Side-chain changes in a minibinder against a Colwellia DUF469 family protein

A glycine-rich strand offers a binder backbone to pair with but few side chains to grip. This site on a DUF469 family protein from Colwellia posed that problem, beside a helix bearing both hydrophobic and acidic residues. Nothing was assayed: all structures and effects on binding are model predictions.

Target sequence: MHSRKSRRLRKKLYLDEFAVMGVELDCNLTCKDESELATIMDDFFVYVDTLNLCVGGGGDLTSFAGFISSQERYGSVTESDISSISNWLKGQNIVAEFNMGKLVDANYGT

Starting 68-residue binder: NNEEEELFSFYFLSFRDEDGELTKIIMKPRQKKISIEKIKKILEDLKDKPGARIAFMKFLEFIEKNLQ

The binder's first strand paired with target Val55, Gly57 and Gly59, its second strand met the helix around target Phe45, and its second helix lay near target Phe67 and Ser69. Each round changed the template, meaning the best binder so far.

Round 1 made Phe15→Trp in the first strand, where the phenylalanine only grazed target Cys54 and Gln71. Predicted binding was essentially unchanged, and the template stayed. Tryptophan grazed the same residues, so the larger ring apparently found nothing more to cover.

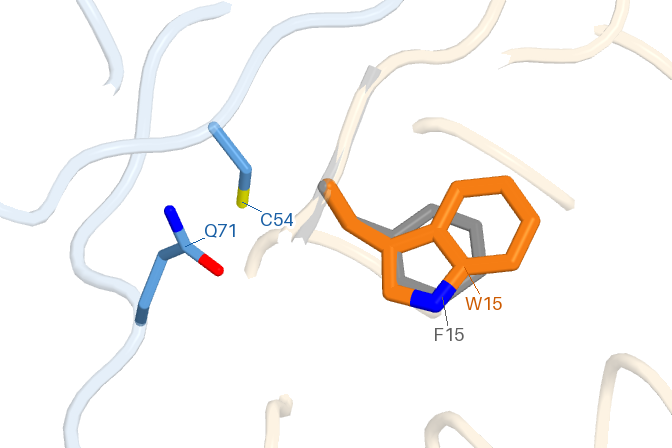
Phe15→Trp near Cys54 and Gln71, with the old side chain gray, the new one orange and target residues blue. The close-ups each come from a single predicted structure, whose polar contacts are dashed; the description keeps to bonds found in a majority of the models.

Round 2 combined Phe15→Tyr with Phe62→Asp, which removed a second-helix ring resting on target Gly57. The variant was predicted to bind more tightly and became the template. Tyr15 remained peripheral and Asp62 had no stable partner, while binder Ala55 gained contact with target Gly56. These contacts did not explain the gain, and neither change could be credited alone.

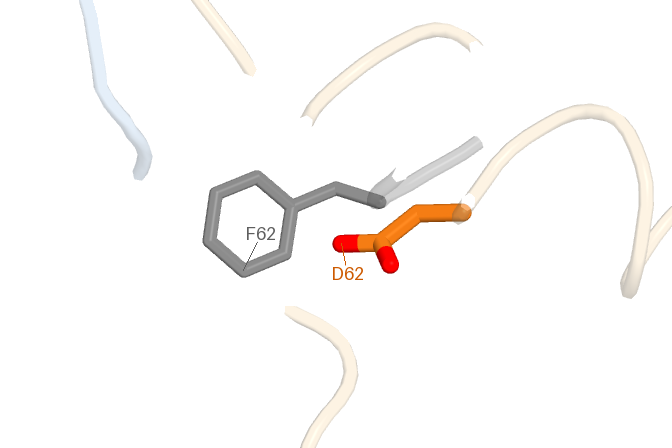
Phe62→Asp, with the old binder laid onto the new pose and no target residue close enough to draw.

In round 3, Lys24→Gln replaced a second-strand lysine that formed a salt bridge with target Asp42 and lay against Phe45. The change was predicted to weaken binding. Glutamine kept the Phe45 contact but lost the salt bridge, suggesting that positive charge mattered beside this acidic helix.

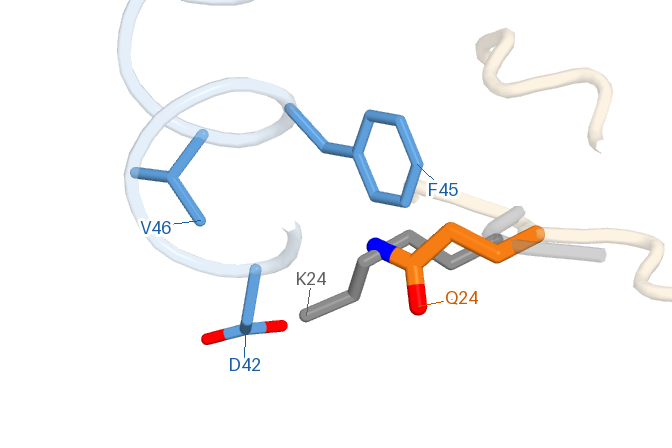
Lys24→Gln with target Asp42, Phe45 and Val46.

Round 4 tested Gly51→Ser in the second helix, at the fringe of target Phe67, Ser69 and Ala106. It came out behind in the prediction, although serine packed against Phe67 and hydrogen-bonded to Ser69. The added contacts left the loss unexplained; glycine's backbone freedom may have been useful.

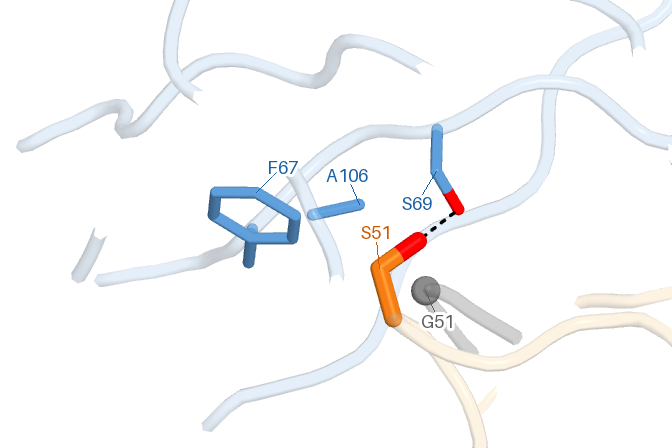
Gly51→Ser with target Phe67, Ser69 and Ala106.

Round 5 paired Tyr15→Ser, at the edge of target Cys54 and Gln71, with Ala55→Thr, where alanine sat against target Gly56. Predicted binding was far weaker, and the binder could not be placed reliably. Branched threonine might have crowded the target strand, or losing the ring might have unsettled the binder's fold.

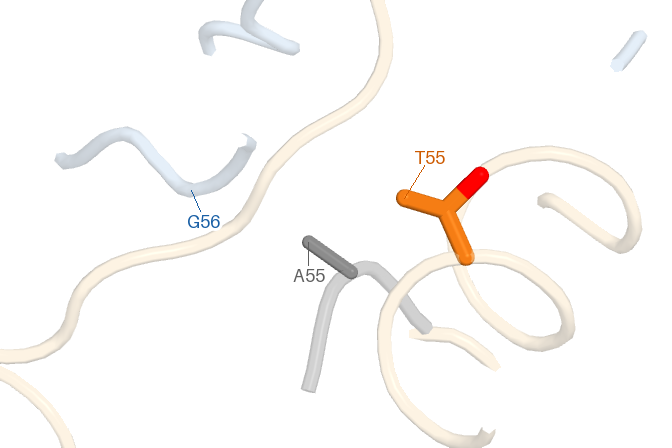
Ala55→Thr near target Gly56, with the variant laid onto the earlier design's pose.

Round 6 made Phe12→Arg. The phenylalanine nestled among target Met41, Phe45, Phe64 and Val55 through Gly58, and its backbone paired with Gly57. This variant fell far behind in the prediction and had no dependable binding mode. A charged group was probably a poor substitute for a ring in so hydrophobic a pocket.

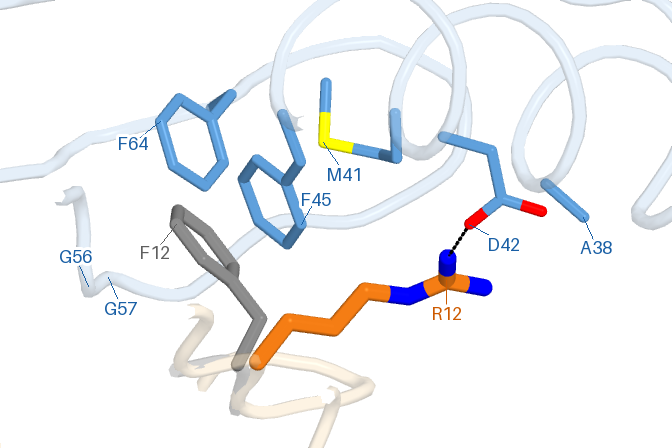
Phe12→Arg with target residues including Met41, Phe45, Gly57 and Phe64.

Round 7 combined Phe8→Glu, in a loop covering target Gly58 and Gly59, with Ala52→Thr, whose backbone hydrogen-bonded to target Ser69. Weaker binding was predicted. Thr52 kept that bond and touched target Cys54, but Glu8 lay near the like-charged target Glu34, and binder Ser9 lost its pairing with Gly59. Repulsion and lost ring packing were plausible causes, though neither change was tested alone.

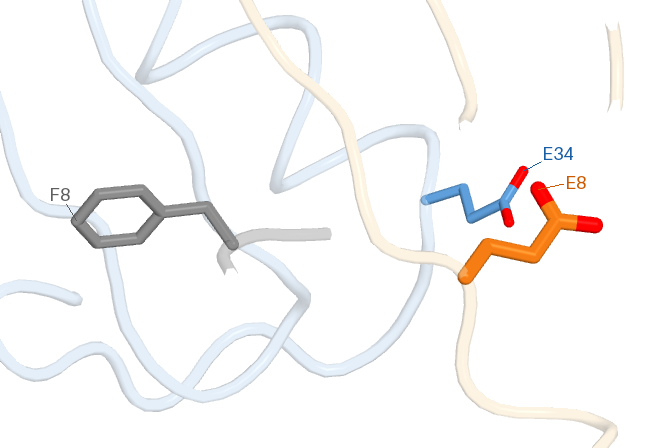
Phe8→Glu near target Glu34, with the old binder laid onto the new pose.

In round 8, Lys49→Asn shortened a loop residue that leaned on target Gln71. The variant was predicted to bind more weakly. Asparagine merely brushed target Ser70, probably lacking the reach to maintain the old contact.

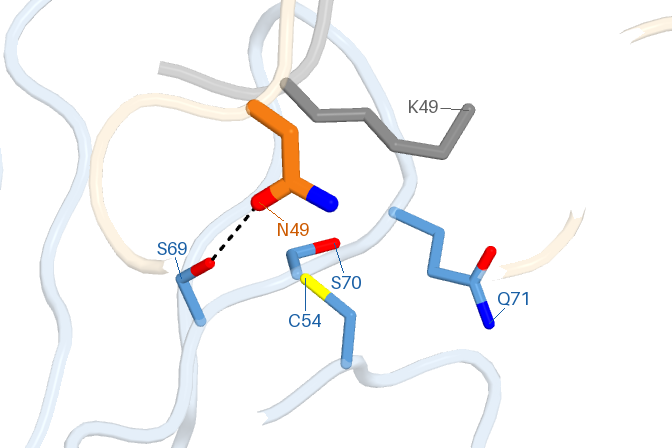
Lys49→Asn with target Cys54, Ser69, Ser70 and Gln71.

Round 9 joined Leu13→Gln and Ile54→Tyr. The leucine made only glancing contact with target Val55 and Gly56, as did the isoleucine with target Ala106 and Asn107. Together the changes were predicted to weaken binding greatly, and no reliable complex emerged. Such light contacts could not account for this, so one or both residues may have supported the binder's own fold.

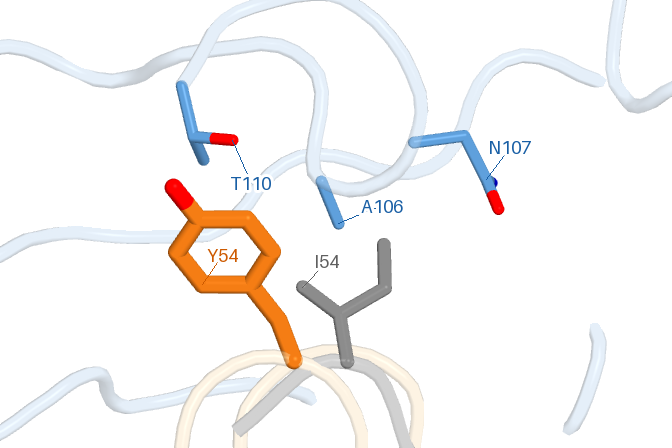
Ile54→Tyr near target Ala106, Asn107 and Thr110, with the variant laid onto the earlier design's pose.

Round 10 tried Lys49→Pro, again replacing the lysine against target Gln71. The prediction put it behind the template. Proline scarcely reached Gln71, and binder Phe12 lost contact with target Phe64. As with asparagine, the side chain may have been too short or have lacked a useful charge.

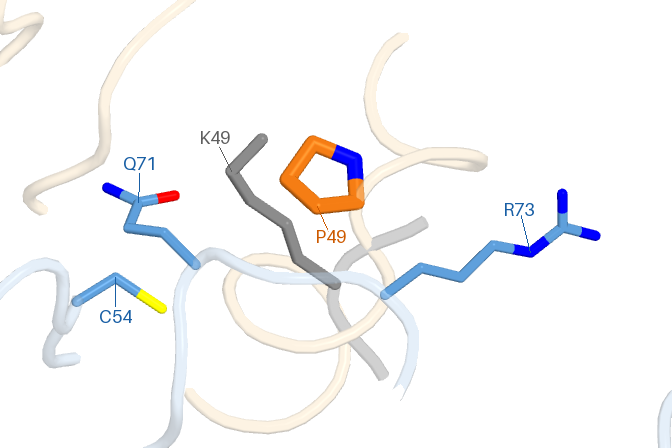
Lys49→Pro with target Cys54, Gln71 and Arg73.

Round 11 made Phe10→Tyr. This first-strand ring contacted target Leu37, Met41, Gly59 and Asp60, and its backbone paired with Gly59. The change was predicted to strengthen binding and was carried into the template. Tyrosine gave up Met41 but kept the rest and hydrogen-bonded to the Asp60 backbone, while binder Ser9 also gained hydrogen bonds to Asp60. The hydroxyl probably helped fasten this end of the paired strands.

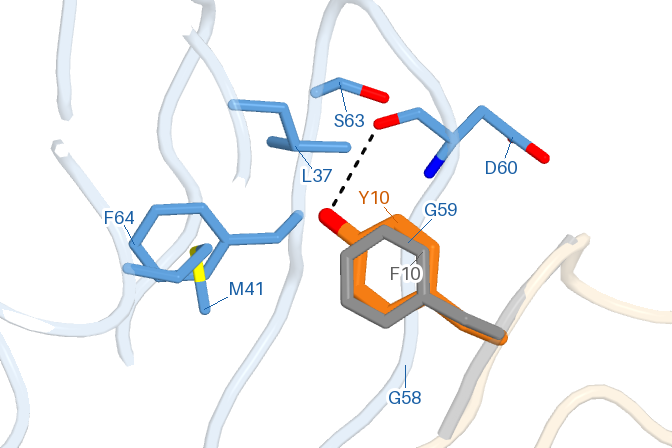
Phe10→Tyr with target residues including Leu37, Met41, Gly59 and Asp60.

Round 12 combined Tyr11→Gln, where the ring skimmed target Gly57 and Gly58, with Ile54→Val, where isoleucine now rested on target Asn107. The pair came out far behind in the prediction. Gln11 still skimmed the glycines and Val54 met target Phe67 and Ala106, but the binder shifted, loosening its Phe8 and Ser9 from the target strand. Either change could have caused the displacement.

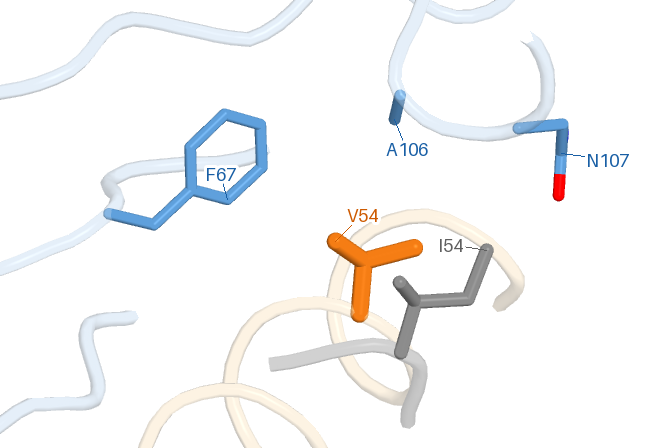
Ile54→Val with target Phe67, Ala106 and Asn107.

Round 13 changed that lightly contacting tyrosine alone, with Tyr11→His. Much weaker binding was predicted. Histidine lay just as loosely by target Gly57 and Gly58, yet the hydrogen bonds from binder Ser9 and Tyr10 to target Asp60 disappeared. Tyr11 may have held the strand in position indirectly, which would also fit the glutamine variant.

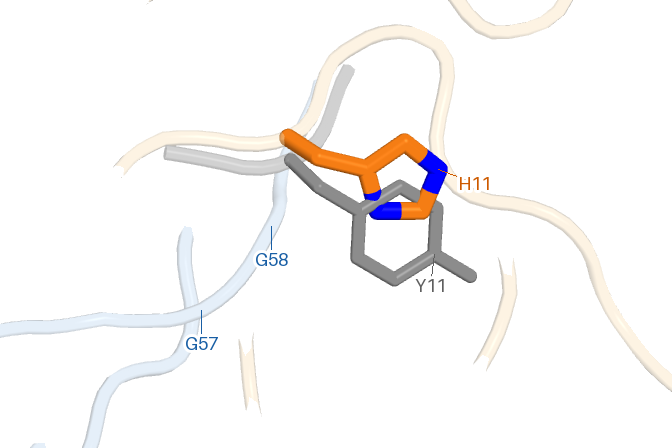
Tyr11→His with target Gly57 and Gly58.

Round 14 paired Phe8→Leu, over target Gly58 and Gly59, with Lys24→Gln, at the salt bridge to target Asp42. The variant was predicted to bind far more weakly. The bridge was lost, Leu8 made only marginal contact, and binder Ser9 lost its hydrogen bonds to target Gly59 and Asp60. Since Lys24→Gln alone had cost less on the earlier template, losing the flat ring probably added to the penalty.

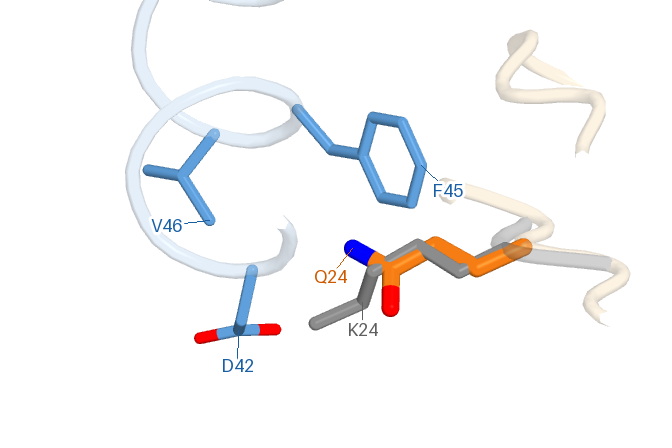
Lys24→Gln, made together with Phe8→Leu, with target Asp42, Phe45 and Val46.

Round 15 combined Tyr10→Phe, removing the hydroxyl bonded to target Asp60, with Leu22→Phe, where the second strand touched target Val46 and Asp49. It trailed the template in the prediction. Phe22 added contact with target Phe45 and Phe10 regained Met41, but the Asp60 hydrogen bonds vanished. Given round 11, the reversion could explain the loss, leaving the effect of Phe22 uncertain.

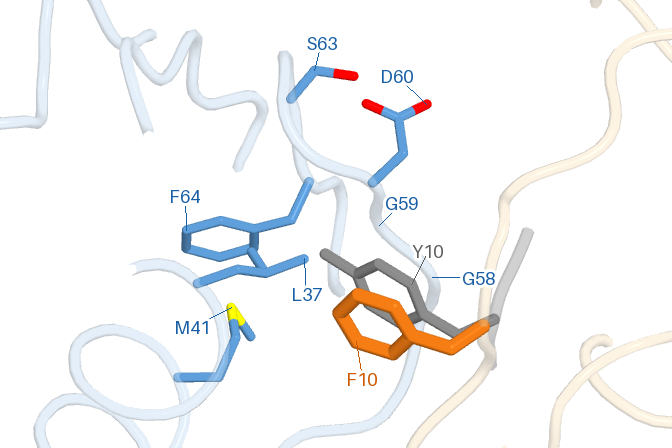
Tyr10→Phe with target residues including Leu37, Met41, Gly59 and Asp60.

Round 16 made Tyr10→Leu, replacing the ring against target Leu37, Gly59 and Asp60. This was predicted to weaken binding. Leucine touched Met41 and kept the Gly59 pairing but lost Leu37 and Asp60. Like phenylalanine, it had no hydroxyl, suggesting that hydrophobic contact alone served this position less well.

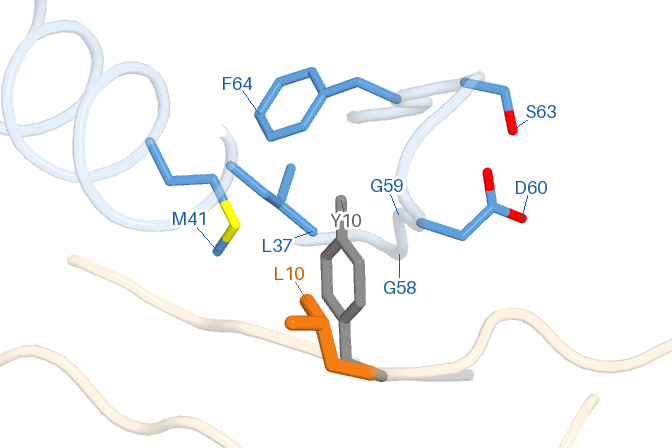
Tyr10→Leu with target residues including Leu37, Met41, Gly59 and Asp60.

The best design overall came from round 11 and carried Phe10→Tyr, Phe15→Tyr and Phe62→Asp. It was predicted to bind far more tightly than the starting binder, with a confidently modelled interface.

Final binder sequence: NNEEEELFSYYFLSYRDEDGELTKIIMKPRQKKISIEKIKKILEDLKDKPGARIAFMKFLEDIEKNLQ

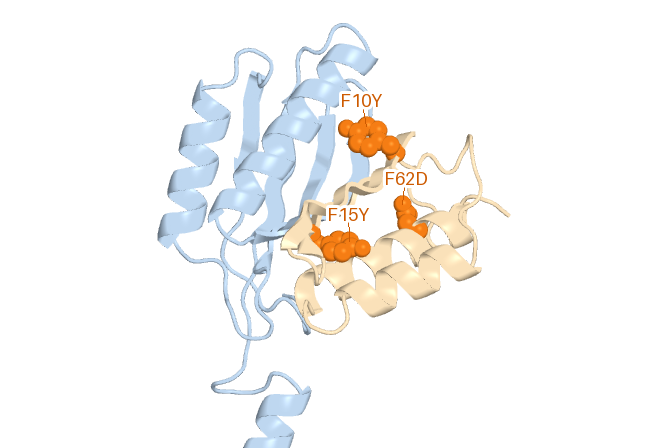
The final complex, with the target pale blue, the binder pale orange and side chains that differ from the start as orange spheres.

The predictions favored a binder strand paired with target Val55, Gly57 and Gly59 and lined with aromatic side chains. Binder Phe12 filled the pocket by target Met41 and Phe45, Tyr10 offered both a ring and a hydroxyl near target Asp60, and Phe8 appeared to suit the flat glycine surface. Around this core they favored binder Lys24 opposite target Asp42, the long Lys49 beside target Gln71, and glycine at binder position 51. Binder Arg16 bridged to target Asp49 but was never varied, and Tyr15 and Asp62 were supported only as a pair. The predictions argued against charge at binder position 12, possibly against an acid near target Glu34, and against treating lightly contacting residues such as binder Tyr11 as free to change.